User: The target is a DUF3081 domain-containing protein from Ferrimonas, possibly just one domain of it.

Target: MSERIDVAPALHAVQLVIENGEVCPQGYKFEGFVADSDNDGYNVSLSHGAVELSIGFHNAYTLKSPNDAATERFLDCINQLLAGKKQGWVSH

Starting nanobody: QVQLQESGGGLVQAGGSLRLSCVASGRGLVLHRDVWFRQAPGKERKFVAAIIFSLPMYAESVKGRFTISRDNAKNTVHLQMNSLKPEDTAVYYCHSEDIDTGEYYWGKGTQVTVSS

Here is the predicted structure of the unmutated complex.
Amino acid sequence: MSERIDVAPALHAVQLVIENGEVCPQGYKFEGFVADSDNDGYNVSLSHGAVELSIGFHNAYTLKSPNDAATERFLDCINQLLAGKKQGWVSH
Amino acid sequence: QVQLQESGGGLVQAGGSLRLSCVASGRGLVLHRDVWFRQAPGKERKFVAAIIFSLPMYAESVKGRFTISRDNAKNTVHLQMNSLKPEDTAVYYCHSEDIDTGEYYWGKGTQVTVSS
Repeated sequence: MSERIDVAPALHAVQLVIENGEVCPQGYKFEGFVADSDNDGYNVSLSHGAVELSIGFHNAYTLKSPNDAATERFLDCINQLLAGKKQGWVSH
Repeated sequence: QVQLQESGGGLVQAGGSLRLSCVASGRGLVLHRDVWFRQAPGKERKFVAAIIFSLPMYAESVKGRFTISRDNAKNTVHLQMNSLKPEDTAVYYCHSEDIDTGEYYWGKGTQVTVSS
């Protein structure tokens, strides 16, 4: 994980969490994700498990993650969420 | 090639309302992140409100008084400003970002003057 994270997938995931999620004290919850905005209103955050990504303007971001493996799982979870939206959500 | 043009500024009495618009031209795609900033004389440009997709966000100083909205069909972002105060006096700038390409744009600004 030496490369800059592409924040665009994470921002699309924020949209899905807000649109489909439940309101909670931390923001919006959906499929294990929590999305929120800060008090100044220009950063958004997306968290899943132990990983939190805070995204500002012009692709600026801060990542809080215990290790690279957790970061990879977080990014994979984002891609899985986005793939589920494209295929539609199936009730079982 | 994207140009942003603000409109709707002017002189208004305290307690009054104004509606700002920011129209994007020269692009075929809707920008995903739209922001209003303002700059009072002699001060830094400050965040006012943003809309990312459908999520509006506000600076604490304007919550409950200002409402941001986007009309994707017209490539236009609005800022409805109610209960205006003299401290809202500033040049208001729109800023738009395409989150997929990382391209971003600034408008030229529109003056809002709120008299007491």

Where does the nanobody sit?

Expert: It covers a helix bearing the target's Leu11, His12 and Gln15, and nearby strands and loops bearing Tyr42, Val44, Phe57 and His58. All structures and outcomes here are computed predictions, not laboratory measurements. Numbering is sequential along each chain, not an antibody scheme.

User: The first round changes the binder's Ser54 to Asn in CDR2 and Tyr104 to Lys in CDR3. Ser54 has no steady contact, while Tyr104 rests against the target's His58. What happens?

Expert: It is a predicted loss, with no reliable pose. Losing the ring beside His58 may matter, but the replacements can't be separated.

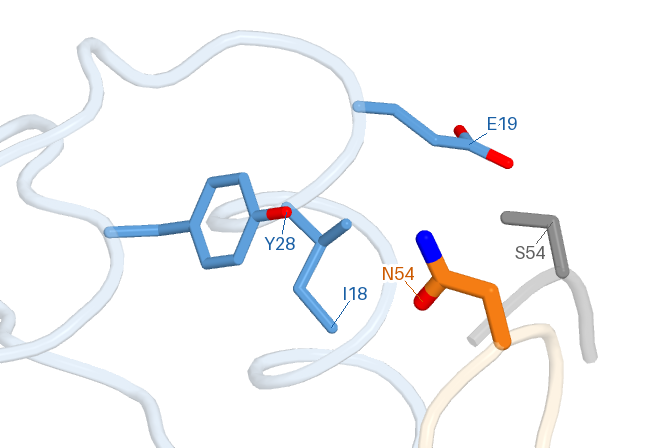
Ser54 to Asn, with the old side chain gray, the new one orange, and the target's Ile18, Glu19 and Tyr28 blue. Here and below, any dashes link polar atoms that lie close in one sampled model; some don't hold up in repeat predictions, and the text doesn't count them.

User: What about Ala50 to Arg and Leu55 to Val in CDR2, with Gly102 to Leu and Tyr104 to Ile in CDR3? In that order, they graze the target's Gly41, pack against Ile18, graze Asn59 and rest on His58.

Expert: This is expected to be a weaker binder than the start. Its placement is uncertain, though larger side chains at 50 and 102 could crowd the interface.

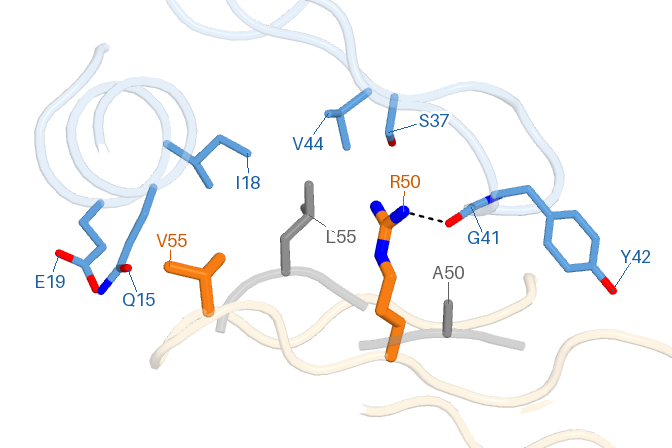
Ala50 to Arg and Leu55 to Val, with target residues including Ile18, Gly41 and Tyr42.

User: And Tyr58 to Val, in CDR2, where the tyrosine only brushes the target's Asn39?

Expert: Predicted binding is essentially unchanged, so the start stays. Valine brushes Asn39 too, suggesting the ring contributes little here.

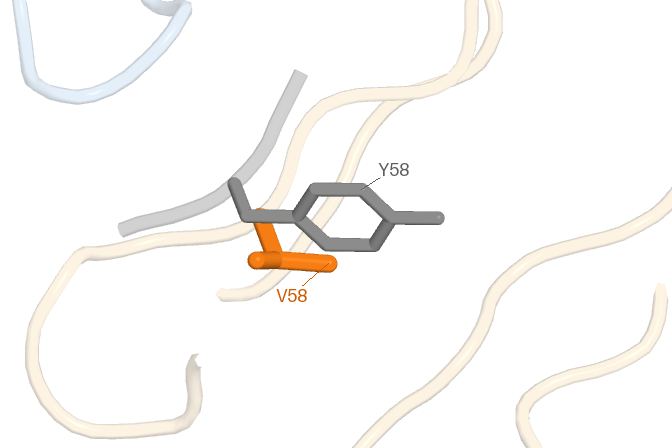
Tyr58 to Val, with no target residue near enough to draw.

User: CDR2's Phe53 lies against the target's Leu11 and Gln15. How does Phe53 to Tyr fare?

Expert: There is no clear predicted change, and it isn't kept. Tyrosine also reaches the target's His12, and binder Ser54 gains a hydrogen bond to Gln15, but binder Asp100 loses its bond to His12. These shifts may cancel.

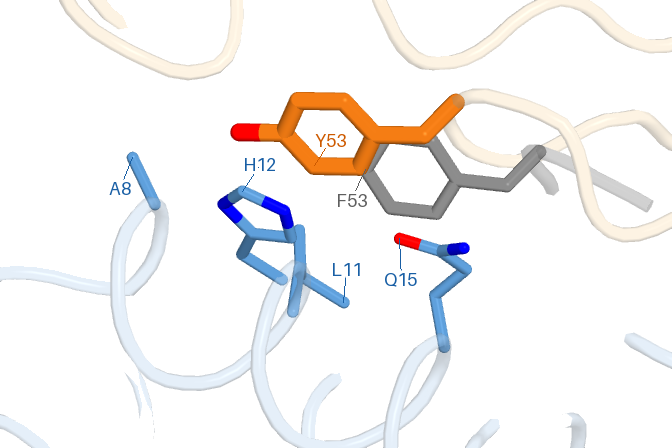
Phe53 to Tyr beside the target's Leu11, His12 and Gln15.

User: Next is Ile52 to Lys, in CDR2. The isoleucine packs against the target's Val44.

Expert: The predicted loss is large, and no dependable pose emerges. A charged side chain probably suits this nonpolar spot poorly.

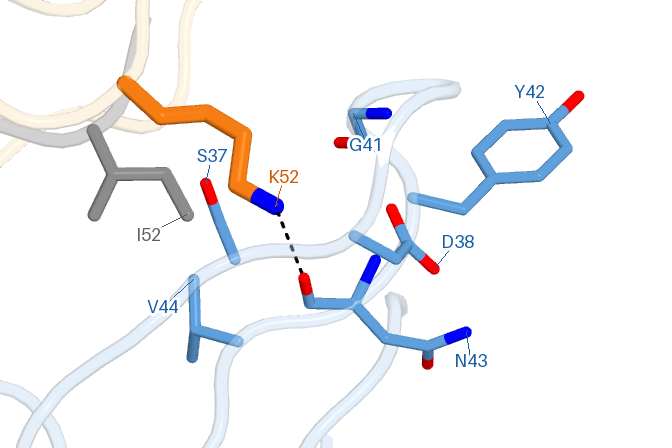
Ile52 to Lys near the target's Gly41, Tyr42 and Val44.

User: In CDR3, Asp100 hydrogen-bonds to the target's His12 and Tyr104 meets His58. What of Asp100 to Trp with Tyr104 to Gln?

Expert: Expect a weaker binder, again without a trustworthy pose. All three variants replacing Tyr104 fall behind, but each carries other changes.

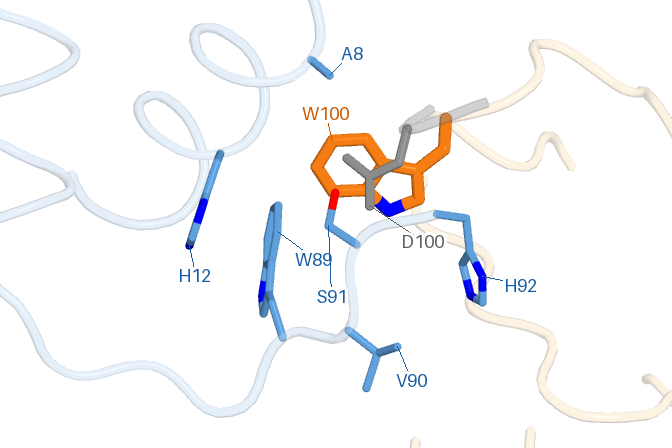
Asp100 to Trp near the target's Ala8, His12 and Trp89.

User: Now Gly28 to Thr and Arg33 to Trp in CDR1, plus Phe53 to Tyr and Met57 to Leu in CDR2. Gly28 has no steady contact. On the target, Arg33 bonds to the backbone of Tyr42 and Gly56 and touches Phe57, Phe53 meets Leu11 and Gln15, and Met57 meets Ser37, Gly41 and Val44.

Expert: This is a predicted gain, and it becomes the best design so far. Trp33 packs against the target's Val44, Gly56 and Phe57. Tyr53 bonds to Leu11's backbone and touches Val14, Gln15 and Ile18, while Leu57 meets Ser37, Tyr42 and Asn43. Thr28 stays out of contact. A broad ring plausibly suits the nonpolar patch better than arginine, but no single replacement can take the credit.

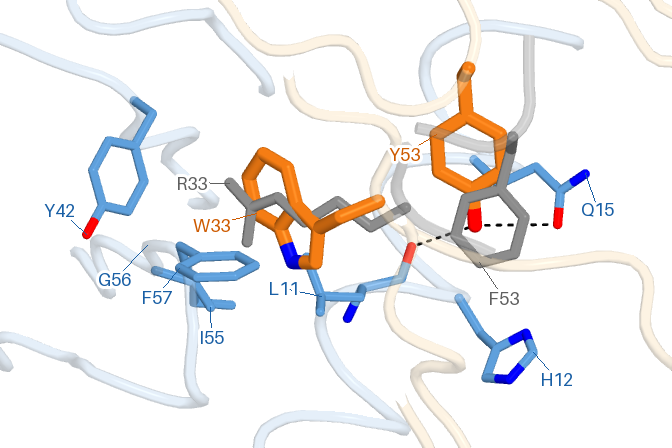
Arg33 to Trp and Phe53 to Tyr, with target residues including Leu11, Gln15 and Phe57.

User: From there, take Leu31 to Arg, Trp33 to Arg and Asp34 to Asn in CDR1, with Ile52 to Tyr. Leu31 now touches the target's Leu11 and His12, Trp33 covers that patch, Asp34 has no steady partner, and Ile52 touches Leu11.

Expert: The pose moves, with a predicted loss. Arg33 recovers its backbone bonds, Arg31 only skims the target's Ala8, Tyr52 stays on Leu11, and Asn34 remains free. The hydrogen bonds apparently don't repay the lost nonpolar packing.

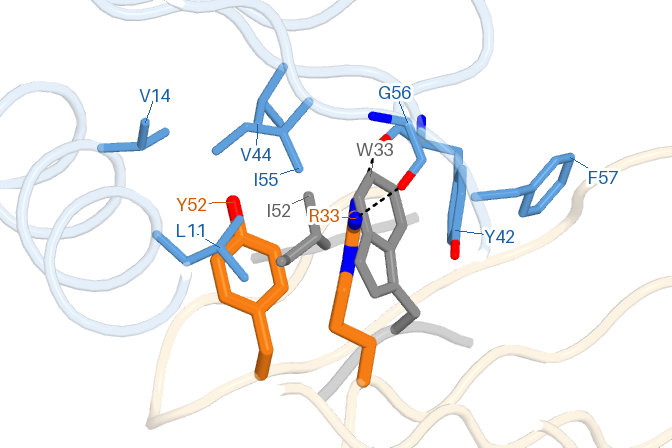
Trp33 to Arg and Ile52 to Tyr, with target residues including Leu11, Tyr42 and Gly56.

User: What about Val35 to Thr in CDR1, with Tyr53 to Phe? Val35 touches the target's Phe57, and Tyr53 lies along the helix, bonded to Leu11's backbone.

Expert: The pair is expected to be a weaker binder. Thr35 still touches the target's Phe57, while Phe53 meets Leu11 and Gln15 without the bond. Binder Leu31 and Ile99 also lose helix contacts, so a looser fit there may contribute.

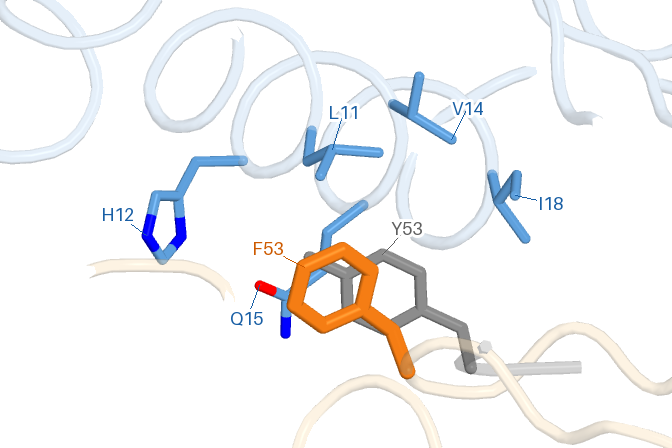
Tyr53 to Phe, with target residues including Leu11, Gln15 and Ile18.

User: CDR3's Glu97 packs against the target's His58 and bonds to its backbone. What does Glu97 to Asp do?

Expert: It brings a predicted gain and is carried forward. Aspartate keeps both contacts, and binder His95 picks up a hydrogen bond to His58. The shorter side chain may let this loop sit more snugly.

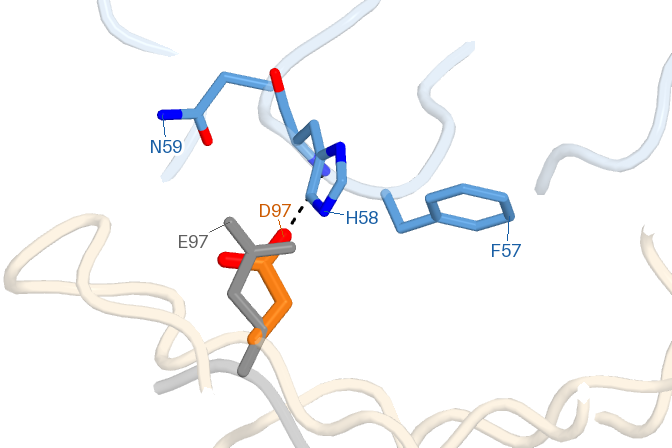
Glu97 to Asp beside the target's Phe57, His58 and Asn59.

User: Consider Leu31 to Arg, His32 to Asp and Trp33 to Arg in CDR1, with Pro56 to Ala in CDR2. Leu31 and Trp33 pack as before, His32 has no steady contact, and Pro56 grazes the target's Ser37 and Asn39.

Expert: This is expected to be a much weaker binder. The pose shifts, and of the four only Arg33 holds on, through the backbone of the target's Tyr42 and Gly56. Binder Val35 and Phe47 leave the target's Phe57, which suggests that covering this ring matters.

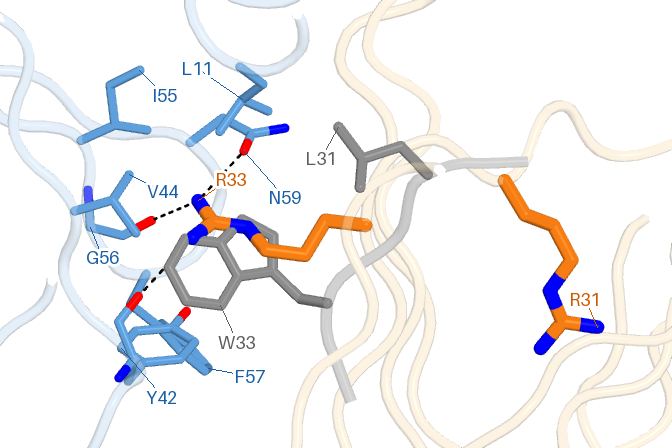
Trp33 to Arg and Leu31 to Arg, with target residues including Leu11, Gly56 and Phe57.

User: And Leu31 to Gly with Tyr58 to Ile? Leu31 touches the target's Leu11 and His12, and Tyr58's backbone now bonds to Asn39.

Expert: That gives a predicted loss. Gly31 has no steady contact, Ile58 merely skims the target's Asp40 and Gly41, and binder Tyr53 loses Ile18 and Glu19. Reduced helix packing is a plausible cause.

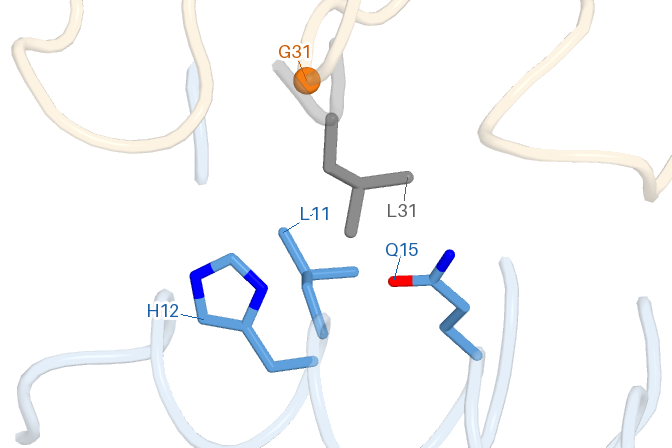
Leu31 to Gly near the target's Leu11, His12 and Gln15.

User: Next come Tyr53 to Phe and Asp100 to Tyr. Tyr53 currently touches the target's Gln15 and Ile18 and bonds to Glu19, while Asp100 bonds to His12.

Expert: The result is expected to be a stronger binder, and is now the best design so far. Phe53 settles against the target's Leu11, His12 and Gln15. Tyr100 keeps a bond to His12 and adds packing on Ala8, and binder Trp33 gains bonds to Gly56's backbone and Asn59. Tyrosine may help by offering both ring and hydroxyl, though its effect isn't isolated.

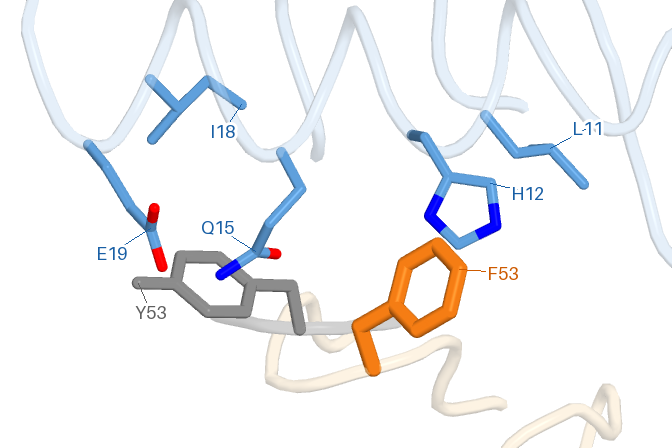
Tyr53 to Phe, with target residues including Leu11, His12 and Gln15.

User: What of Trp33 to Arg with Ile99 to Val in CDR3? Trp33 spans the target's Leu11, Ile55, Gly56 and Phe57, with those two bonds. Ile99 touches Ala8 and Leu11, and its backbone bonds to Asn59.

Expert: A large predicted loss follows, and the pose changes. Arg33 keeps only the target's Gly56 and Phe57, while Val99 retains its packing but not the bond. Every return to Arg33 accompanies a loss, which points toward tryptophan, although other replacements always come along.

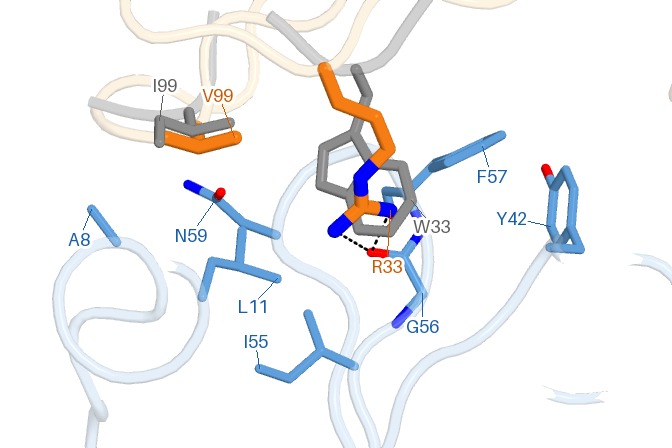
Trp33 to Arg and Ile99 to Val, with target residues including Ala8, Leu11 and Phe57.

User: Take Leu31 to Ile, Ile52 to Pro, Leu55 to Asn and Leu57 to Arg. On the target, Leu31 now just brushes His12, and Ile52 brushes Leu11 and Val44. Leu55 packs against Gln15, Ile18 and Ser37, and Leu57 against Tyr42, Asn43 and Val44.

Expert: Predicted binding falls sharply, with no credible pose. Polar side chains probably spoil the leucines' packing, and proline may distort CDR2.

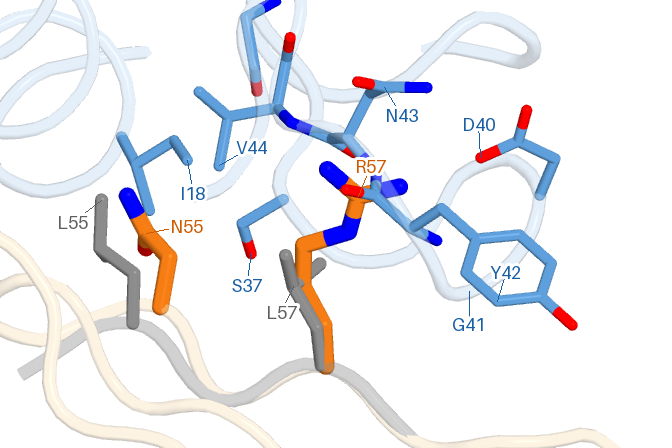
Leu57 to Arg and Leu55 to Asn, laid onto the earlier pose, with target residues including Ile18, Tyr42 and Val44.

User: How about Val35 to Thr with Ile52 to Val? Val35 rests on the target's Phe57, and Ile52 lightly touches Leu11 and Val44.

Expert: It is a large predicted loss. Thr35 stays on the target's Phe57, Val52 grazes only Leu11, and binder Trp33 loses both hydrogen bonds. Such small contact changes don't readily explain the drop.

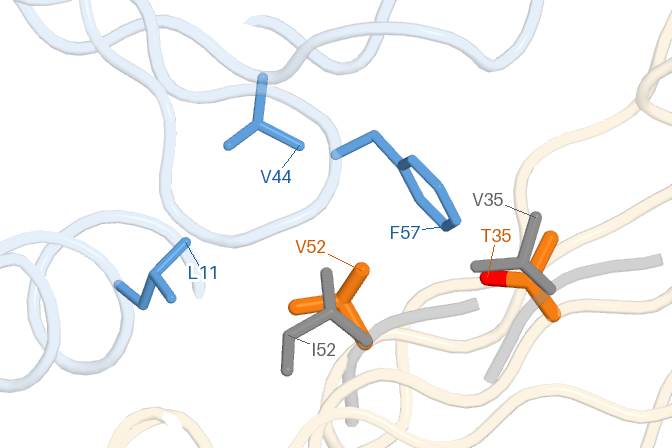
Ile52 to Val and Val35 to Thr, with the target's Leu11, Val44 and Phe57.

User: And Val35 to Thr alone, starting from that same contact with the target's Phe57?

Expert: This one is a predicted gain and is kept. The pose shifts, leaving Thr35 barely against the target's Phe57. Binder His95 now packs on that ring, and framework Phe37 and Phe47 reach the target's Tyr42 and Asp40 respectively. The new seating may be the benefit, even though Trp33's bonds vanish here too. This implicates Ile52 to Val in the previous round, while threonine's earlier loss alongside Phe53 suggests its effect depends on context.

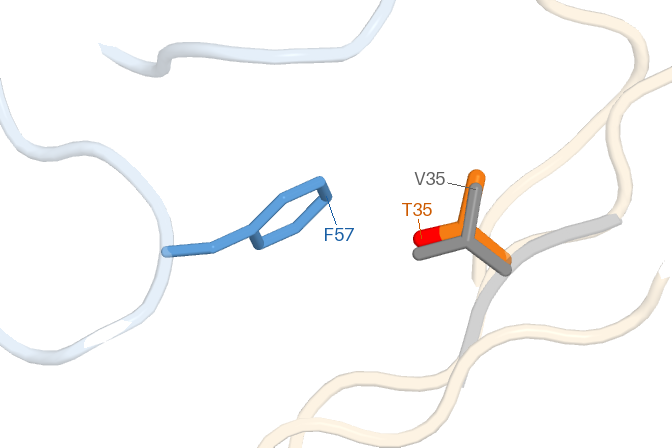
Val35 to Thr beside the target's Phe57, with the old binder laid onto the new pose.

User: Which design is best overall?

Expert: That last one, which has a confidently modelled interface and is expected to be a much stronger binder than the start. It carries Gly28 to Thr, Arg33 to Trp, Val35 to Thr, Met57 to Leu, Glu97 to Asp and Asp100 to Tyr.

Final nanobody: QVQLQESGGGLVQAGGSLRLSCVASGRTLVLHWDTWFRQAPGKERKFVAAIIFSLPLYAESVKGRFTISRDNAKNTVHLQMNSLKPEDTAVYYCHSDDIYTGEYYWGKGTQVTVSS

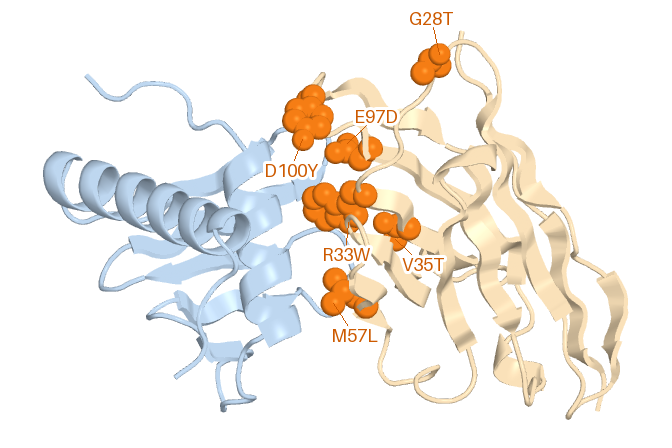
The whole final complex, with the target pale blue, the binder pale orange, and side chains that differ from the start as orange spheres.

User: So what does this target want?

Expert: The predictions favor broad nonpolar packing with a few polar anchors. Binder Trp33 bridges the target's Leu11, Val44 and Phe57, and binder Phe37, His95 and Asp97 also surround that phenylalanine. Along the target's helix, they favor an aromatic ring at binder position 53, aliphatic side chains at 55 and 99, and tyrosine at 100. Binder Phe47 and Leu57 cover the target's Asp40, Gly41 and Ser37.

For anchors, the binder's short Asp97 bonds to the target's His58 backbone, with binder Tyr104 packed against the same residue, and binder Ser54 bonds to the target's Gln15. Threonine is favored at 35 in this final setting.

The clearest things to avoid are lysine or valine at binder position 52, where isoleucine matters despite its light contact. Less certainly, since these changes never come alone, the predictions disfavor arginine at 33, polar side chains at 55 and 57, and replacing Tyr104.